# Reading an antibody interface on a HIT family protein

The target is a histidine triad (HIT) family protein from Erysipelotrichaceae.

Target sequence: MDCIFCEIANGNIPGKTIYENDEVRVILDINPVSYGHALVLPKTHCDSLLECSEKTRNAVFEAAQKVGRHMEDVLGCDGINVLTNIREGAGQTVNHFHVHLIPRYTKKQKPDQLILEFGENDPMDLDQIASELIIKD

Its site includes helical residues Ile4, Phe5, Ile8 and Glu88, strand residues Ile27, Leu39 and His100, and loops carrying Ile13, Pro14, Asp29, Ile30, Asn31 and Thr93. The binder is an antibody Fv, numbered sequentially along each chain.

Starting binder: VH: EVQLQQSGPELEKPGASVKISCMASGYTSDLFFINWVKQSNGKSLEWIGNILFEVGFTRYNQKFKDKATLTVDKSSSTAYMQLKSLTSEDSAVYYCARSEFWFYFLGELDYWGQGTSVTVSS VL: DIVMTQSPATLSVTPGDRVSLSCRASQSISNVLHWYQQKSHESPRLLIKYASKSVIPSRFSGSGSGSDFTLSINSVEPEDVGVYYCQNAYSSPSTFGSGTKLEIK

Folding the sequences together gives this model.
Amino acid sequence: MDCIFCEIANGNIPGKTIYENDEVRVILDINPVSYGHALVLPKTHCDSLLECSEKTRNAVFEAAQKVGRHMEDVLGCDGINVLTNIREGAGQTVNHFHVHLIPRYTKKQKPDQLILEFGENDPMDLDQIASELIIKD
Amino acid sequence: EVQLQQSGPELEKPGASVKISCMASGYTSDLFFINWVKQSNGKSLEWIGNILFEVGFTRYNQKFKDKATLTVDKSSSTAYMQLKSLTSEDSAVYYCARSEFWFYFLGELDYWGQGTSVTVSS
Amino acid sequence: DIVMTQSPATLSVTPGDRVSLSCRASQSISNVLHWYQQKSHESPRLLIKYASKSVIPSRFSGSGSGSDFTLSINSVEPEDVGVYYCQNAYSSPSTFGSGTKLEIK
């Protein structure tokens, strides 16, 4: 199936590459929410974090760590959000696993428009939820 | 300023094929999509698909995958849509429309061609 | 496919009226909703992008997010006669509403 992030990761569609190895390509987001907002794209297709192989997952997060350290050194950001959306309900509109690196600038020394909001819920029964979700290995 | 000029009206018989052109001019970056839209009965709008002008990457509405073929000739700055196996249901006005290249979304249609009328007679 | 429902189908108004056109998506599309105007015998023209960003400073404004969207015209003029379409551009396939025809009484 045609996948735009496959084509970008493999160099068939142009992107602003800041790091590349055999397993991943890291590009600047063309719709950045902050100065230096980047995407870590595996070259091997998988739909999301939940479908990717151990090799792909490790390569993606190894690149994310390397690039994140570089961002701190070069951009002087005050922090980095590392974000990946799984499924349309969480905002994934491209079905190709990708990780956002979003540098943060709390003194507004560079553009930063990421807004994270958490609403409130009625109290939840955490004992019941834990019993439902406990993983037995 | 970006302009899209489409080919003229088509009158065809059932079973024939037709190829509609959309010539783009006035752009400074060739990293954009040409989208194709069908307008039936002067009202109903349906997105057929789009094509990335620089490299020919295509997306199709599944409804039109076996009906339409999108191509681009970058040397003439022209995008094409071929409709095959025409029936009376293909009689419509077809528009090309530009959207900027975005990763996540399909983009707004900021420039439109003048439309191409296709009439399939019985 | 995401279904876009527009209402009313036809809106008959007097010049100077303030009017609102409704567009509803069958599921959330965030703010990735665009509005177009099509006058008789013309191509559609982009009016509003991303639910609320006006393309040309004008009497048209847009609002909404998620699944419910509104296009407002604060003082209708005779030249506003035409059909108004909303577009889901959130995901493939892109889909349009059936349109609202604006006409003068």

Every structure, gain, loss and tie here is a computational estimate, not a measurement. Each design is built on and compared with the reference, the best design so far.

## The heavy-chain CDR-H3 tip and its neighbours

If heavy-chain W102F/F103E were made, would you expect a stronger or weaker binder? Much weaker, by prediction. Originally, Trp102 rests against target Asn31, while Phe103 fills a largely hydrophobic pocket of target Phe5, Ile8, Ile27, Asp29, Ile30 and Leu39. The variant has no reliable pose, so its contacts are unknown, though a charge in that pocket is a plausible liability.

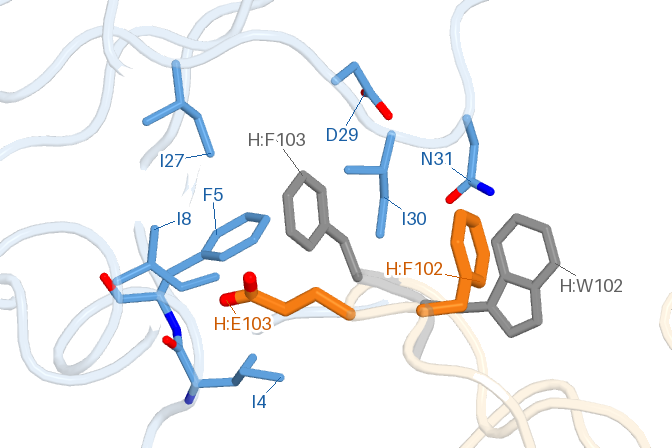
Heavy-chain W102F/F103E laid onto the earlier pose near target Phe5, Ile30 and Asn31, with old side chains gray, new ones orange and target residues blue. These views use one predicted model apiece and draw its polar contacts as dashes; a bond that most other predictions lack is treated as absent in the text.

Does heavy-chain W102D weaken binding? No, predicted binding is stronger, and this becomes the reference. Asp102 hydrogen-bonds to target Asn31, whose polar amide probably suits a short carboxylate better than a bulky ring.

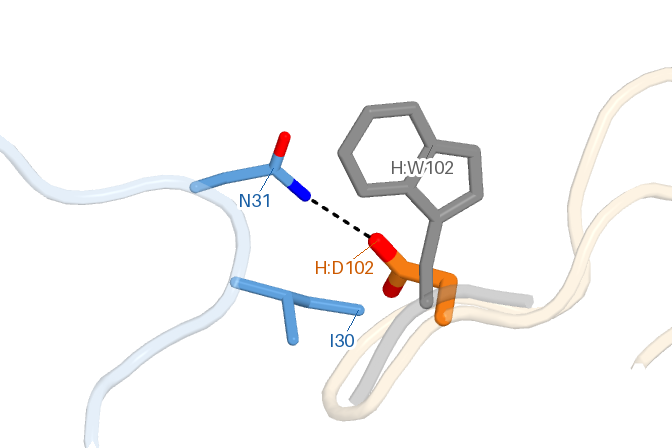
Heavy-chain W102D beside target Ile30 and Asn31.

What happens to affinity when heavy-chain L52G/D102E is introduced? Predicted affinity falls sharply. Glycine removes the side chain that lay against target Ile13, and glutamate lengthens the partner of target Asn31. Either could matter, and no trustworthy pose emerges to explain the loss.

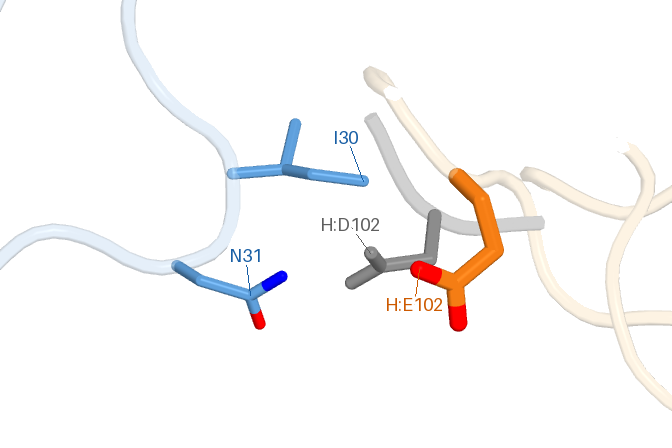
Heavy-chain D102E beside target Ile30 and Asn31.

How is binding affected by heavy-chain F101Y? Hardly at all in the model, so the reference stays. Both rings contact target Ile4, Ile13 and Ile30, and the added hydroxyl finds no hydrogen bond to the target.

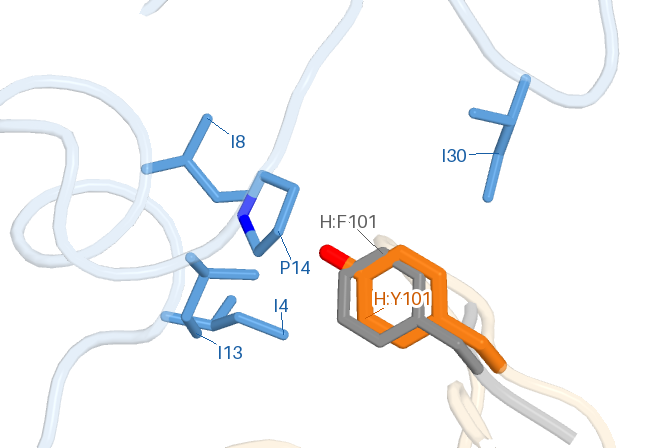
Heavy-chain F101Y near target Ile4, Ile13 and Ile30.

## CDR-H2 and the light chain

Would heavy-chain V55Q with light-chain Y90S give a stronger or weaker binder? Neither; predicted binding is comparable, and the pair is not kept. Gln55 retains valine's contact with target Ile13 and adds Pro14. On the light chain, Ser90 gives up tyrosine's contact with target Thr93, and Gln27 loses its hydrogen bond to target Glu88. These effects may cancel, or each may be small.

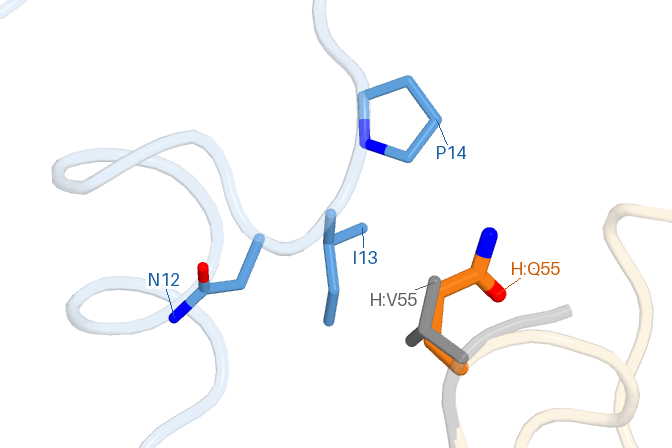
Heavy-chain V55Q beside target Asn12, Ile13 and Pro14.

## The pocket around target Phe5

Does heavy-chain F101L/F103Y weaken binding? No, the computed binding improves, and both changes enter the reference. Leu101 only grazes target Ile4 and Ile30, where phenylalanine sat against three isoleucines. Tyr103 keeps the pocket contacts except target Asp29, and heavy-chain Asp102 loses its hydrogen bond. These thinner contacts do not explain the gain, and neither change can claim it alone.

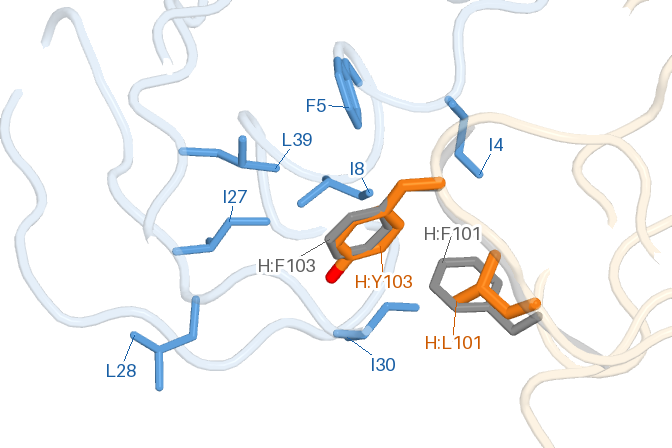
Heavy-chain F101L/F103Y among target Ile4, Phe5, Ile8, Ile27 and Ile30.

What happens to affinity with heavy-chain L31R/Y103E? Modelled affinity falls. Arg31, in CDR-H1, trades leucine's packing against target Pro14 for a hydrogen bond to its backbone. Glu103 bonds to the backbone of target Ile30 but loses Ile8, Ile27 and Leu39, and sits near the like charge of Asp29. Lost packing and repulsion probably outweigh the new bonds.

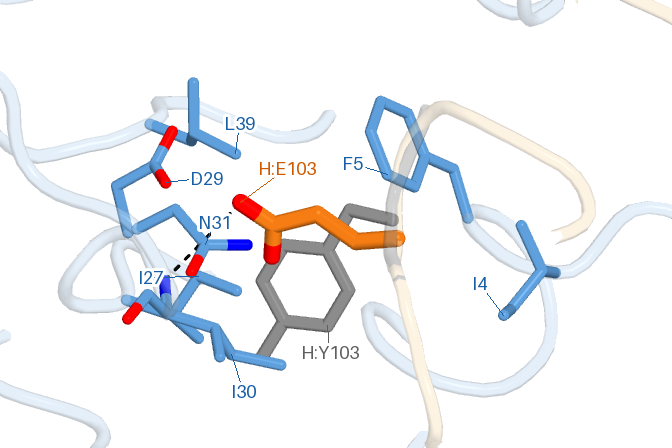
Heavy-chain Y103E near target Phe5, Asp29 and Ile30.

How is binding affected by heavy-chain Y103L? Negatively, the model predicts. Leucine touches target Phe5, Asp29 and Ile30 but misses Ile8, Ile27 and Leu39, which tyrosine reached. Hydrophobicity alone seems insufficient without the ring's reach.

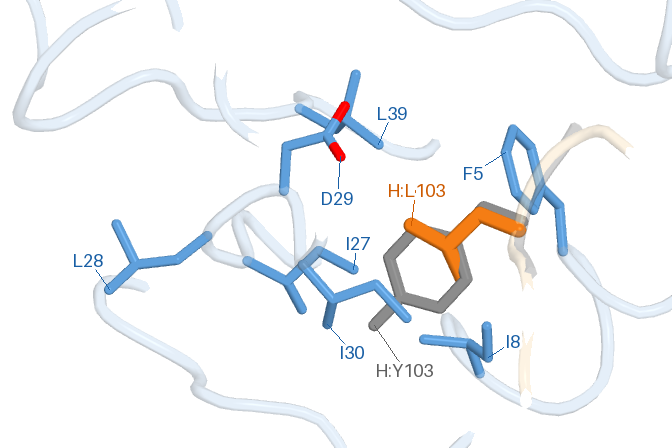
Heavy-chain Y103L in the pocket of target Phe5, Ile8, Ile27 and Leu39.

## Between target Asp29 and Thr93

If heavy-chain Y104D/F105G were made, would you expect a stronger or weaker binder? Far weaker, by prediction. Tyr104 lies against target Phe5, Asp29 and His100, hydrogen-bonds to Asp29, and makes a backbone hydrogen bond with Thr93. Asp104 has only a bond to target Thr93, while Gly105 loses phenylalanine's faint touch there. Replacing a donor with an acid near target Asp29 is a likely cost, though glycine may also loosen the loop.

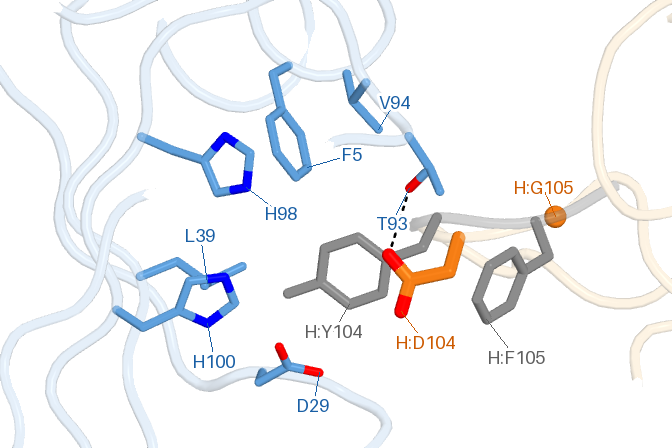
Heavy-chain Y104D/F105G near target Asp29, Thr93 and His100.

Does heavy-chain D30T/Y104H weaken binding? No, predicted binding strengthens, and this becomes the reference. His104 keeps the bonds to target Asp29 and Thr93 and now meets Leu39 instead of Phe5 and His100. Heavy-chain Asp102 regains its bond to target Asn31, Phe105 settles against target Thr93, and Tyr103 trades target Leu39 for Asp29. The smaller ring may let the loop seat better, but D30T could contribute indirectly, although neither residue there steadily touches the target.

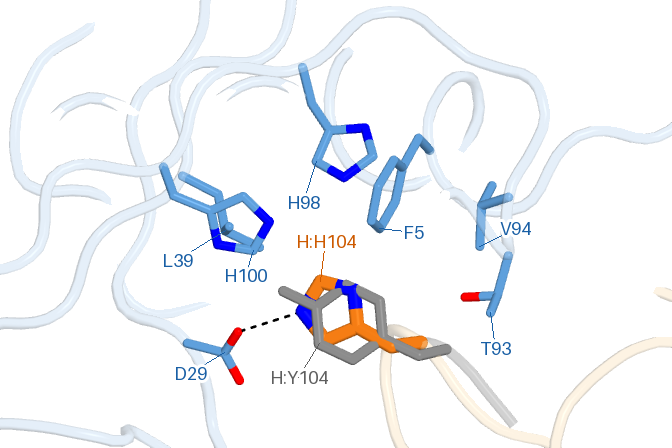
Heavy-chain Y104H near target Asp29, Leu39 and Thr93.

## Target Asn31 and the N-terminal patch

What happens to affinity when heavy-chain F33Y/D102P is introduced? Computed affinity drops steeply. Tyr33 loses phenylalanine's slight contact with target Ile4, and Pro102 merely brushes target Asn31, without aspartate's hydrogen bond. Packing shifts around target Ile4 and Ile13, and light-chain Tyr90 leaves target Thr93. Proline may distort the loop, but its effect is not isolated.

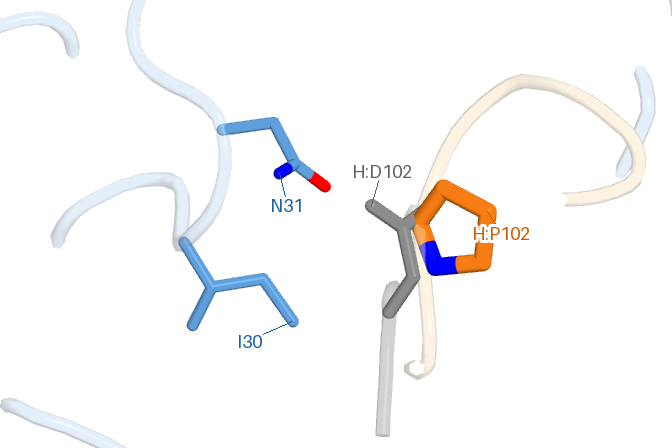
Heavy-chain D102P beside target Ile30 and Asn31.

How is binding affected by heavy-chain F57V/D102Y? Very negatively, in the prediction. Phe57 covers target Asp2, Cys3, Ile4 and Glu7, whereas valine reaches only Asp2 and Glu7. Tyr102 skims target Ile30 and Asn31 and loses the hydrogen bond. Both losses may count, and extra packing on target Ile4 and Phe5 by other residues does not compensate.

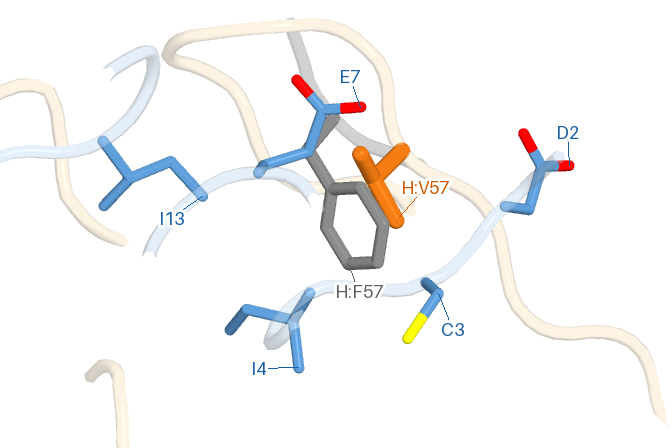
Heavy-chain F57V near target Asp2, Cys3, Ile4 and Glu7.

## The CDR-H3 core

Would heavy-chain Y103V give a stronger or weaker binder? A much weaker one is predicted. Valine keeps target Phe5 and Ile8 but loses Ile27, Asp29 and Ile30. Shorter than leucine, it probably leaves too much of the pocket empty.

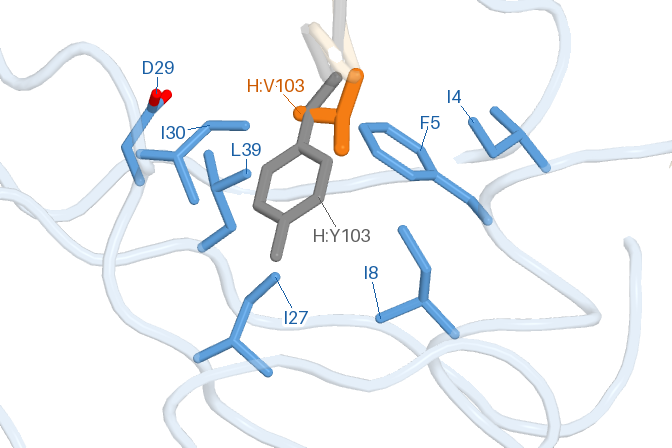
Heavy-chain Y103V among target Phe5, Ile8, Ile27 and Ile30.

Does heavy-chain L101F/H104Y weaken binding? Yes, modelled binding is weaker. Phe101 adds target Ile4 and Ile13 to leucine's contact with Ile30, and Tyr103 gains Leu39 and a bond to the Leu28 backbone. Tyr104 keeps the bond to target Asp29 and swaps Leu39 for Phe5, but loses the backbone bond with Thr93. Heavy-chain Phe105 also leaves target Thr93, heavy-chain Leu31 leaves target Pro14, and light-chain Ser91 loses its bond to target Glu88. The added packing apparently fails to repay these losses.

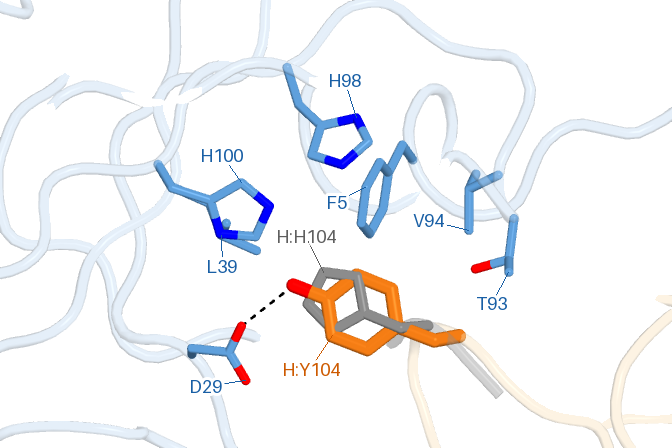
Heavy-chain H104Y near target Phe5, Asp29 and Thr93.

## The whole interface

The best design carries heavy-chain D30T/F101L/W102D/F103Y/Y104H. It is predicted to bind far better than the starting antibody, with a confidently modelled interface.

Final binder: VH: EVQLQQSGPELEKPGASVKISCMASGYTSTLFFINWVKQSNGKSLEWIGNILFEVGFTRYNQKFKDKATLTVDKSSSTAYMQLKSLTSEDSAVYYCARSELDYHFLGELDYWGQGTSVTVSS VL: DIVMTQSPATLSVTPGDRVSLSCRASQSISNVLHWYQQKSHESPRLLIKYASKSVIPSRFSGSGSGSDFTLSINSVEPEDVGVYYCQNAYSSPSTFGSGTKLEIK

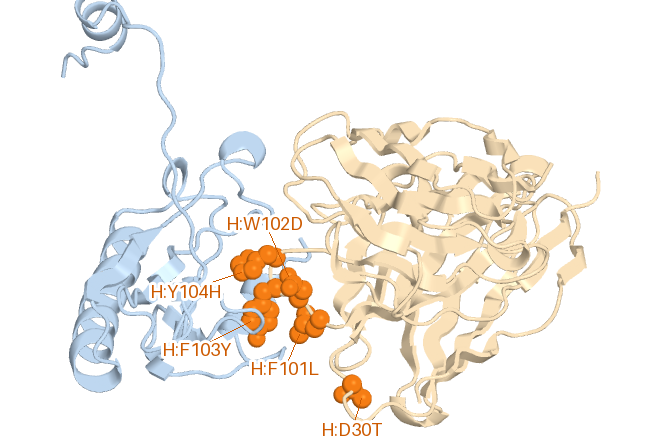
The final complex, with the target pale blue, the binder pale orange and side chains that differ from the start as orange spheres.

The predictions favor an interface carried by heavy-chain positions 102 to 104: a short hydrogen-bonding aspartate at 102 for target Asn31, an aromatic ring at 103 for the pocket around target Phe5, and a donor ring at 104 for target Asp29. The best combination has histidine at 104 and leucine at 101, though neither is tested alone.

Around this core, it retains heavy-chain Phe57 on the target's N-terminal patch, Leu52 and Val55 on target Ile13, and Phe105 on target Thr93, with the light chain supporting at target Thr93 and Glu88.

The clearest thing to avoid is a smaller aliphatic residue at heavy-chain 103. Acids at 103 or 104, replacements for Asp102, and trimming Leu52 or Phe57 also accompany predicted losses, though only in paired changes.